A minibinder against an archaeal ACT domain

A phenylalanine on a strand of the target offers a partner both an aromatic ring and backbone groups for hydrogen bonding. Leucines surround it, and a neighbouring helix adds a tyrosine and an arginine. The target is an ACT domain-containing protein from Candidatus Marsarchaeota group 1, and the binder has 65 residues. All structures and binding effects described here are computed, and none is measured.

Target sequence: MKLLVAKISDDPYTLLKVVRYITQLPVNLQSFNLQKIGKILHLEAFIEGDDSVLQLLHKRVKKVIGVLEVCVLDEKEFEIKKVVVLNTKKEDLVKTYEFEHYRILTKNLDGSKIQLLDNDKRIAPLLASQDVNLISISSFFVSKNGGNENEKN

Starting binder: SFQNRRFDSLEELEEALKDSGDDFEPQLALVGFFNSSIERGKSTPPMFNQAIDVAEDYFKRRASQ

Computed backbone of the complex, before any changes:
């Protein structure tokens, strides 16, 4: 499994060119995500394929007019983090589980709404607990190579 | 969001594109179609290329108006 990460212009044709290159090569697209932040589209494509074919894909996508940045990450070069929003009447759970990245969004008589950021291994025991009610969960990736690329923008 | 919408056919994609109000929503619809096709096990290059053609034709028609 590899992750193609690209920043592309919001021109309507740039995405079409990128996805055509993906469909032309002997690769298996596993999932797609697209987000717009300002005037930039952020593309994430999880792809299976031979390393040589994925290197060719990278070279072709990099040459597309409107592709501002592109990289292909190996499984060892990224980890998936999760943002969780939950309700709990036991607010001290964040200290008991030693979560470093949390935020209390609201606090009232019915309990606390808490936002957490961590990996699956740290989140899973909390979600299995009967002390929390999950509101939302979303995933994003963090590059391991050369520091925290998501934090640097 | 069209990205999370389930599409069972190219006709549904075409209908979603006609209802779009900007250039971004059609791109989300295309992503949603790809993800739906993958989930159904119908992720073939011809199917993807047909969906790309549908989206490209939409943008061309919109630009000519």
């Amino acid at each position: 499994m590899k992750l193609l990460v690209a920043k592309i212009s919001d021109d309507p044709y740039t995405l079409l060119k990128v996805v055509r290159y993906i469909t032309q090569l002997p690769v298996n697209l596993q999932s797609f995500n697209l987000q717009k932040i300002g005037k930039i589209l952020h593309l994430e494509a999880f792809i299976e394929g031979d390393d040589s074919v994925l290197q060719l894909l990278h070279k072709r996508v990099k040459k597309v007019i409107g592709v501002l940045e592109v990289c292909v990450l190996d499984e060892k070069e990224f980890e998936i983090k999760k943002v969780v929003v939950l309700n709990t009447k036991k607010e001290d759970l964040v200290k008991t589980y030693e979560f470093e990245h949390y935020r209390i969004l609201t606090k009232n008589l019915d309990g606390s709404k808490i936002q957490l950021l961590d990996n699956d291994k740290r989140i899973a025991p909390l979600l299995a607990s009967q002390d929390v009610n999950l509101i939302s969960i979303s995933s994003f990736f963090v590059s391991k190579n050369g520091g925290n690329e998501n934090e640097k923008n | 969001s069209f990205q999370n919408r389930r599409f069972d056919s190219l006709e549904e994609l075409e209908e979603a594109l006609k209802d779009s109000g900007d250039d971004f929503e059609p791109q989300l619809a295309l992503v949603g179609f790809f993800n739906s096709s993958i989930e159904r096990g119908k992720s073939t290059p011809p199917m993807f290329n047909q969906a790309i053609d549908v989206a490209e034709d939409y943008f061309k028609r919109r630009a000519s108006q």

At the outset, the binder's second helix lies along the target strand carrying Phe32, while its third faces the target helix carrying Arg20. Each trial makes several substitutions in the working design, the best so far, so no substitution is tested alone.

The first trial puts alanine in place of Asp57, histidine in place of Tyr58 and alanine in place of Ser64, none of which steadily touches the target. The predicted consequence is preserved binding. The new residues make no steady contact either, which probably explains the indifference. The starting binder remains the working design.

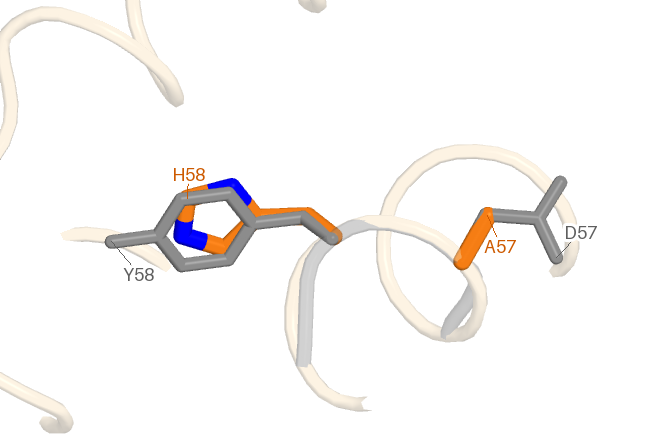
Alanine for Asp57 and histidine for Tyr58, with no target residue near enough to draw; close-ups show old side chains gray, new ones orange and target residues blue. These views use one predicted model apiece and draw its polar contacts as dashes; the text follows the consensus of the predictions, so the two can differ.

Next come serine in place of Asn35, tyrosine in place of Phe48 and leucine in place of Ile52. Asn35 hydrogen-bonds to the backbone of target Phe32, Phe48 rests on Thr23, and Ile52 covers Leu16, Val19 and Arg20. Per the model, binding moves sharply downward. No reliable pose emerges, so causes can only be inferred; serine may be too short to reach the strand's backbone.

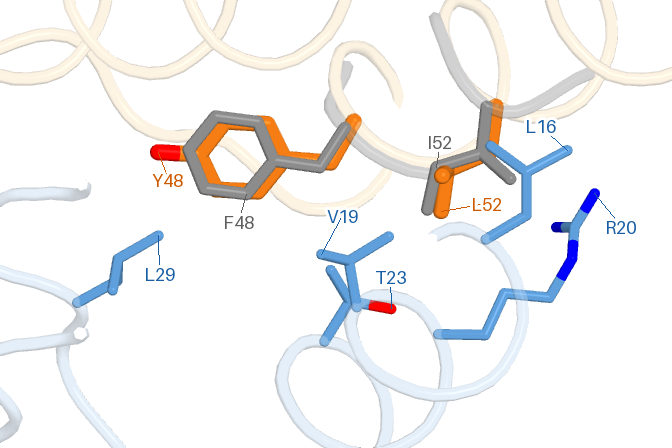
Leucine for Ile52 and tyrosine for Phe48, overlaid on the earlier pose near target Leu16, Val19, Arg20, Thr23 and Leu29.

The third trial has tyrosine in place of Leu28, glutamine in place of Ile38, histidine in place of Phe48 and serine in place of Asp53. The old residues meet, respectively, target Leu34, Leu29 with Gln30, Thr23, and Arg20. The variant is predicted to be much the weaker binder and finds no dependable placement. Three hydrophobic contacts become more polar while a salt bridge loses its acid, and any of these could matter.

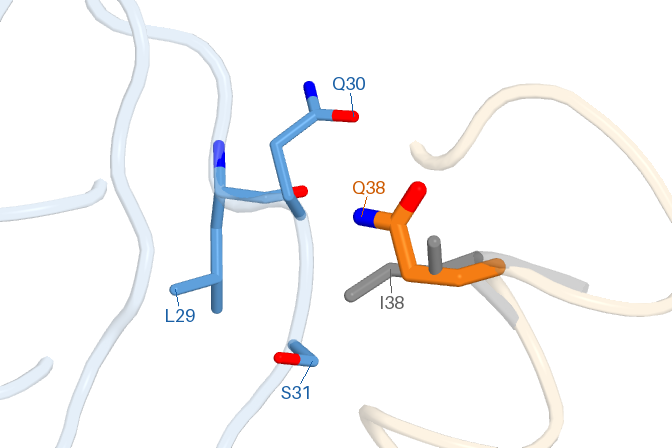
Glutamine for Ile38, overlaid on the earlier pose near target Leu29, Gln30 and Ser31.

The fourth trial places tyrosine at both Phe34 and Asn49, asparagine at Asp53 and threonine at Glu56. Phe34 touches target Val19 and Phe32, Asn49 hydrogen-bonds to Arg20 and Thr23, and both acids pair with Arg20. The computed consequence is greatly weakened binding, with the pose unresolved. Leaving the arginine without either negative partner is a plausible cause.

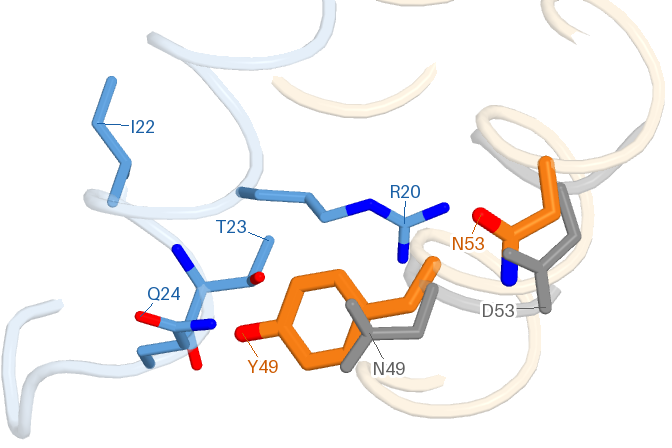
Tyrosine for Asn49 and asparagine for Asp53, overlaid on the earlier pose near target Arg20, Thr23 and Gln24.

Alanine in place of Phe24 is tried with valine in place of both Gln27 and Asn35. Phe24 spans target Leu34, Gln35, Lys36 and Leu41, Gln27 touches Leu15, and Asn35 holds the strand's backbone. Modelled binding moves far downward, and the binder's position becomes uncertain. Alanine cannot cover what a ring covers, and valine's side chain cannot hydrogen-bond.

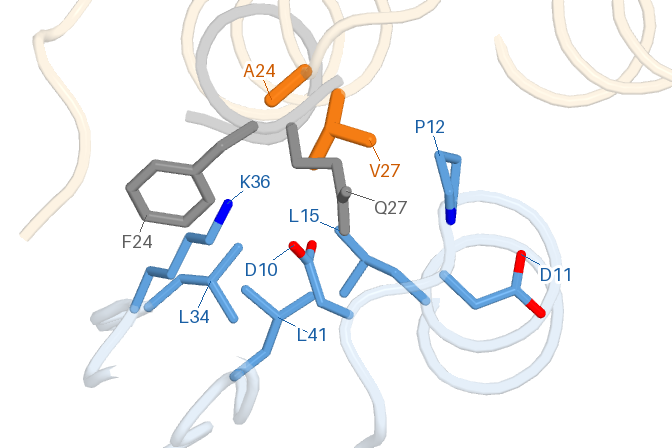
Valine for Gln27 and alanine for Phe24 near target Pro12, Leu15, Leu34, Lys36 and Leu41.

The sixth trial puts glutamate in place of Leu28, methionine in place of Leu30, leucine in place of Phe48 and proline in place of Lys60. These lie, in order, against target Leu34, lightly on Leu16 and Val19, against Thr23, and in a backbone-mediated hydrogen bond with Tyr13. This variant is expected to bind far more weakly and has no credible pose. A charge beside the target's leucine may be costly, and proline may disrupt the helix.

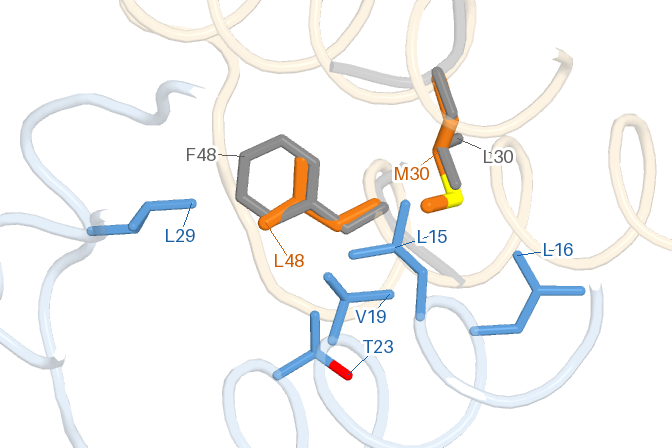
Leucine for Phe48 and methionine for Leu30, overlaid on the earlier pose near target Leu16, Val19, Thr23 and Leu29.

Tyrosine in place of Phe24, the ring over the strand, now joins methionine in place of the marginal Leu30 and alanine in place of Glu56, which contacts target Tyr13, Leu16 and Arg20. The predicted consequence is weakened binding. Tyr24 gives up target Gln35 but hydrogen-bonds to the backbone of Lys36, and Met30 settles against Leu15 and Leu16. Ala56 only grazes the target, and its lost salt bridge may outweigh those gains.

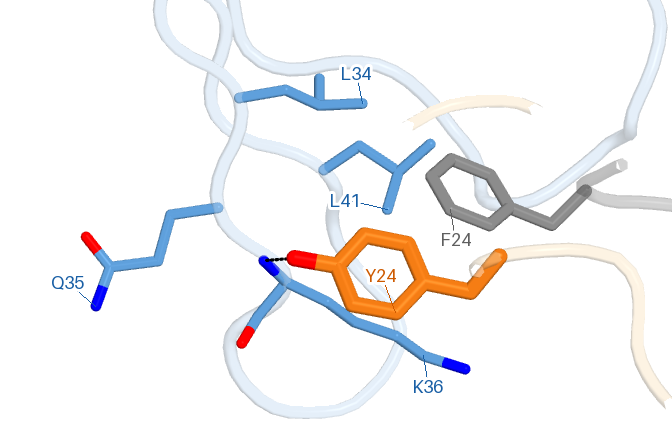
Tyrosine for Phe24 near target Leu34, Gln35, Lys36 and Leu41.

The eighth trial has asparagine in place of Ser9, leucine in place of Phe34 and glutamate in place of Pro45. Ser9 has no steady partner, Phe34 lies on target Val19 and Phe32, and Pro45 brushes Thr23. Per the model, binding moves upward, and all three substitutions enter the working design. Asn9 stays clear, Glu45 skims target Thr23 and Gln24, and the binder's new Leu34 keeps only Phe32. Ile38 now reaches Phe32 too, while Asp23 leaves target Pro12 and Asn49 loses its bond to Thr23. The smaller leucine may let the helix seat better, though the contacts alone do not explain the gain.

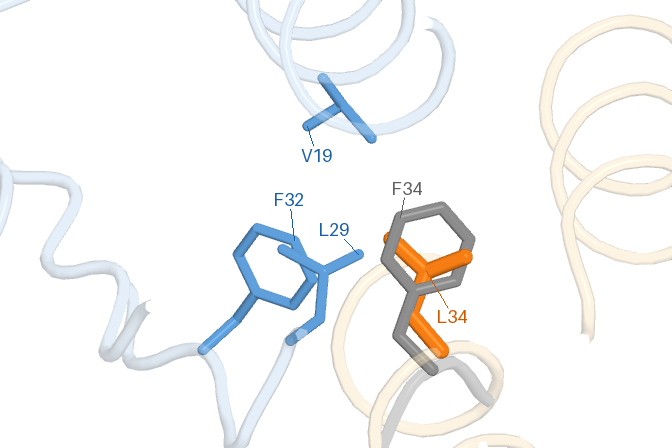
Leucine for Phe34 near target Val19, Leu29 and Phe32.

Isoleucine then goes in place of both Leu30 and Lys42, leucine in place of Val31 and tyrosine in place of the binder's Leu34. Leu30 grazes target Leu16, Lys42 has no steady contact, and the other two flank Phe32, with Val31 also meeting target Leu34. The variant is computed to be by far the weaker binder, lacking a settled pose. Tyrosine's hydroxyl may fit poorly in this nonpolar patch.

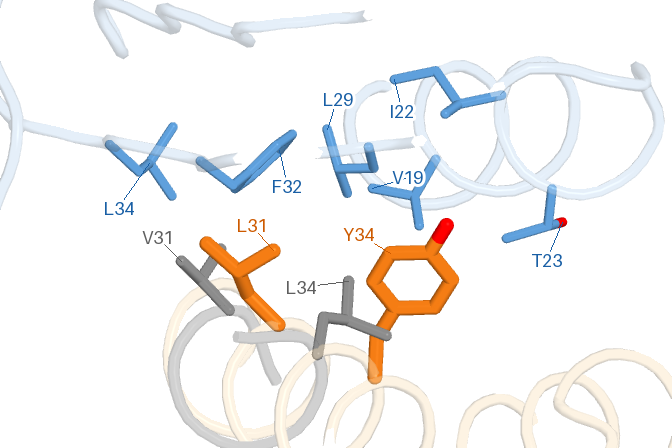
Leucine for Val31 and tyrosine for Leu34 near target Val19, Leu29, Phe32 and Leu34.

The tenth trial puts glutamate in place of Phe24, isoleucine in place of Asn35, valine in place of Phe48 and tyrosine in place of Glu56. The first two hold the strand, Phe48 now touches target Thr23 and Leu29, and Glu56 pairs with Arg20. The modelled consequence is severely weakened binding, with no trustworthy pose. Two rings, a hydrogen-bonding amide and the acid facing Arg20 go at once, so blame cannot be divided.

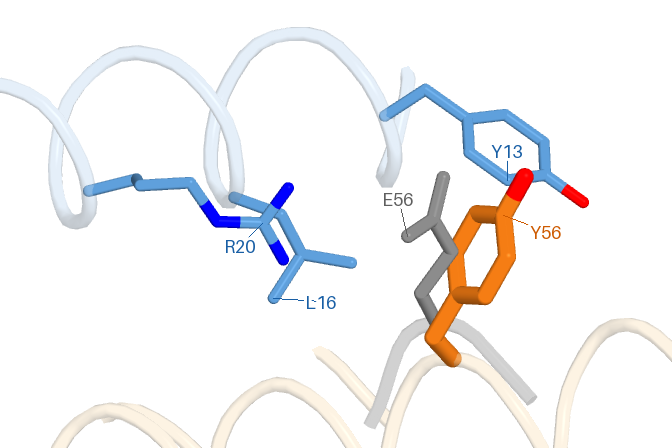
Tyrosine for Glu56 near target Tyr13, Leu16 and Arg20.

Phenylalanine in place of both Gln27 and Asn35 comes with serine in place of Lys42 and methionine in place of Lys60. Gln27 touches target Pro12 and Leu15, Asn35 bonds to Phe32, Lys42 is free, and Lys60 meets Tyr13. Predicted binding moves steeply downward, and the complex is poorly defined. The rings may crowd the interface, and neither can replace the asparagine's hydrogen bond.

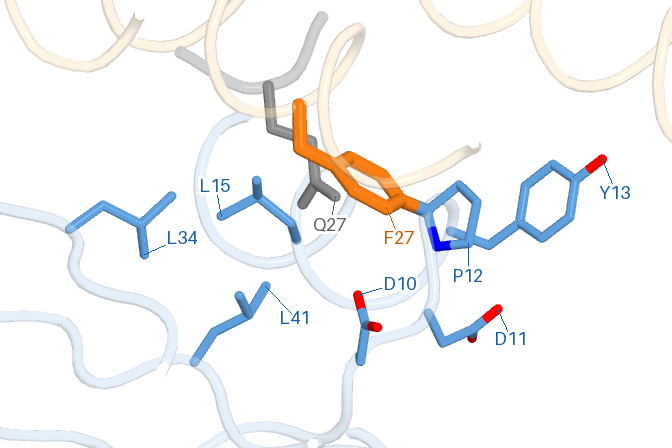
Phenylalanine for Gln27 near target Pro12, Leu15, Leu34 and Leu41.

The twelfth trial has threonine in place of Phe24, lysine in place of Ile52 and histidine in place of Phe59. These cover, respectively, the strand around target Leu34, the helix around Val19 and Arg20, and Pro12 with Tyr13. The variant is expected to be much the weaker binder and has no reliable placement. Hydrophobic cover probably shrinks at all three sites, and lysine brings a like charge toward the arginine.

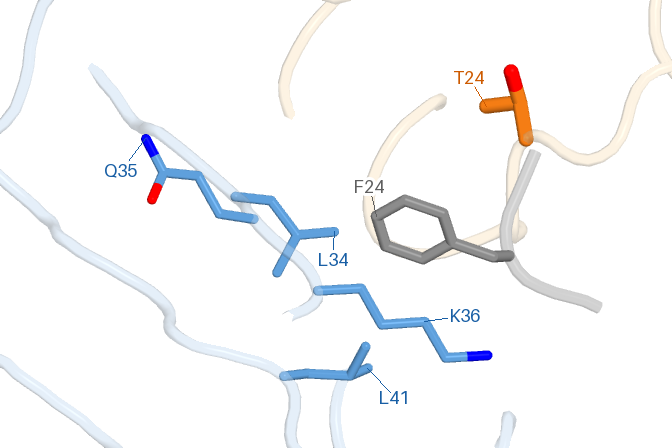
Threonine for Phe24, overlaid on the earlier pose near target Leu34, Gln35, Lys36 and Leu41.

Tryptophan in place of Phe24 is combined with asparagine in place of Ile38 and glutamine in place of Ala55. Phe24 lies over target Leu34 and its neighbours, Ile38 touches Leu29, Gln30 and Phe32, and Ala55 just reaches Leu16. The predicted consequence is greatly weakened binding, without a convincing pose. Tryptophan may be too bulky, or asparagine too polar for the spot isoleucine fills.

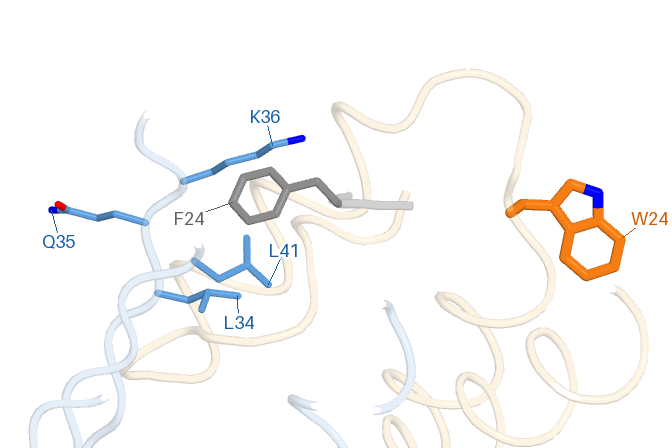
Tryptophan for Phe24, overlaid on the earlier pose near target Leu34, Gln35, Lys36 and Leu41.

The fourteenth trial puts valine in place of Phe24 on the strand side, with glutamate in place of Asp53 and leucine in place of Glu56, the two partners of target Arg20. Per the model, binding moves downward. Val24 reaches only Lys36 and Leu41, Glu53 keeps its salt bridge, and Leu56 touches Tyr13 and Leu16 but cannot pair with the arginine. The binder's Asp23 gains a bridge to target Lys36 and Glu45 meets Thr23, while Ile38 leaves Phe32 and Lys60 loses its bond to Tyr13. Reduced strand cover and the missing acid are likely costs.

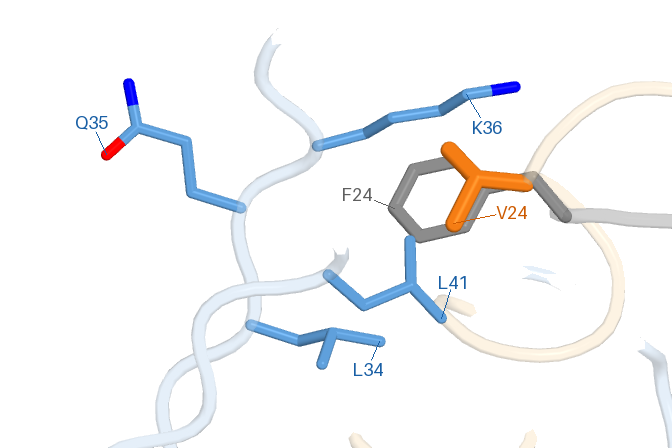
Valine for Phe24 near target Leu34, Gln35, Lys36 and Leu41.

Methionine in place of Gln27, which touches target Pro12 and Leu15, is tried with tyrosine in place of Leu34 and glutamine in place of Asn35, both against target Phe32. The variant is computed to bind far more weakly, and its pose is uncertain. Glutamine keeps the amide, but its extra carbon may misplace the hydrogen bond; the tyrosine is equally suspect.

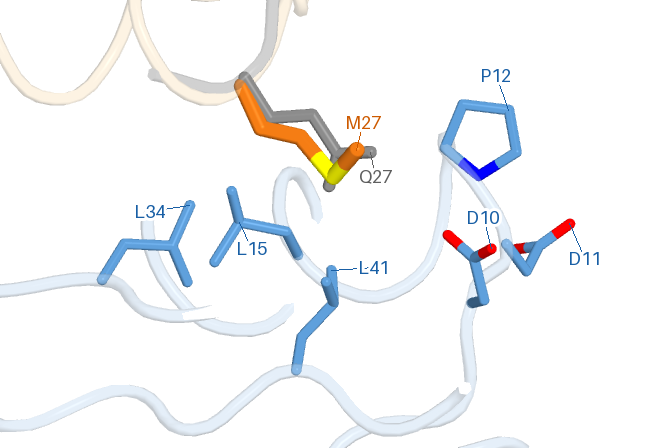
Methionine for Gln27, overlaid on the earlier pose near target Pro12, Leu15, Leu34 and Leu41.

The sixteenth trial has methionine in place of Gln27, isoleucine in place of Val31, glutamate in place of Pro46 and leucine in place of Ile52. Gln27 meets target Pro12 and Leu15, Val31 meets Phe32 and Leu34, Pro46 has no steady contact, and Ile52 covers Leu16, Val19 and Arg20. The predicted consequence is strengthened binding, and all four are carried forward. Met27 extends to target Leu41, Ile31 keeps both partners, Glu46 stays clear and Leu52 gives up Leu16. Asn35 adds target Ser31 and Phe59 gains a backbone hydrogen bond with Tyr13, which Glu56 no longer touches. Fuller nonpolar packing from Met27 and Ile31 is a plausible reason. Met27 and Leu52 each appeared in a poor variant earlier, which suggests their companions caused those losses.

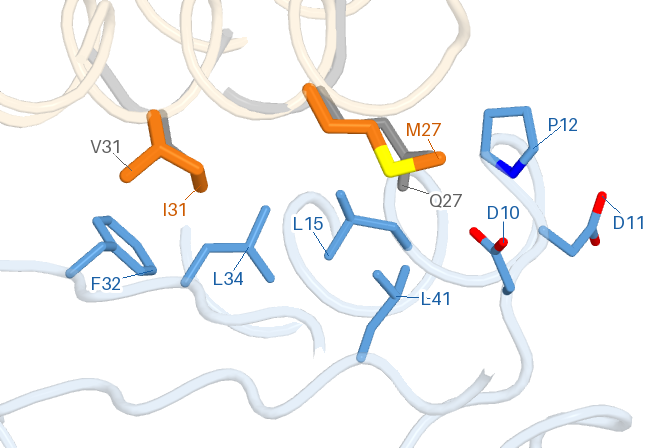
Methionine for Gln27 and isoleucine for Val31 near target Pro12, Leu15, Phe32, Leu34 and Leu41.

Valine in place of both Leu28 and Ile38 is paired with isoleucine in place of Leu52. Leu28 touches target Leu34, Ile38 touches Leu29, Gln30 and Phe32, and Leu52 touches Val19 and Arg20. Modelled binding moves downward. Ile52 regains target Leu16, but Val28 scarcely reaches Leu34 and Val38 loses Phe32. The valines appear too short to maintain packing along the strand.

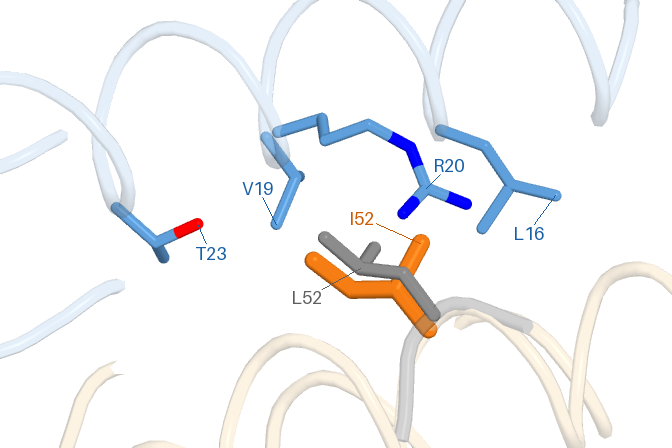
Isoleucine for Leu52 near target Leu16, Val19, Arg20 and Thr23.

The best design overall comes from the sixteenth trial and includes the substitutions of the eighth. It is predicted to bind better than the starting binder, with a confidently modelled interface.

Final binder: SFQNRRFDNLEELEEALKDSGDDFEPMLALIGFLNSSIERGKSTEEMFNQALDVAEDYFKRRASQ

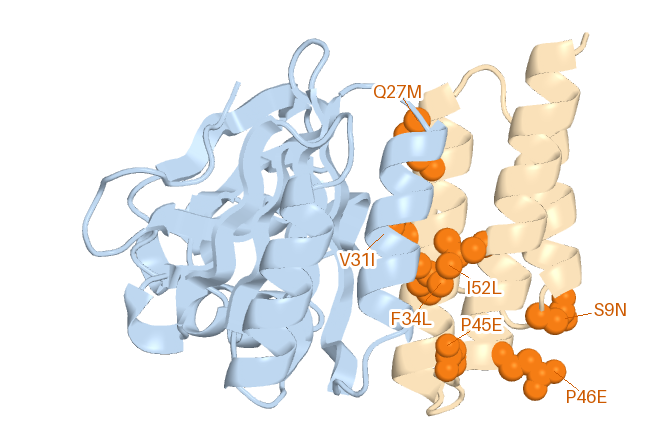
The final complex, with the target pale blue, the binder pale orange and side chains that differ from the start as orange spheres.

Allowing that every substitution had company, the predictions favor a well-fitted hydrophobic face on the binder's second helix. Phe24, Met27 and Leu28 cover the region of target Leu15, Leu34 and Leu41, while the binder's Ile31, Leu34 and Ile38 surround target Phe32. Among them, position 35 favors asparagine, bonded to the strand's backbone. On the third helix, the predictions favor phenylalanine at 48 against target Thr23 and Leu29, leucine or isoleucine at 52 against Val19, acids at 53 and 56 for Arg20, and Phe59 and Lys60 beside Tyr13.

Every variant replacing Phe24, Asn35, Phe48 or Glu56 is predicted to bind more weakly. The predictions also argue against tyrosine at 34, shorter or polar side chains at 28 and 38, and lysine or a missing acid near target Arg20. Positions 57, 58 and 64, which make no steady contact, appear to leave room for change.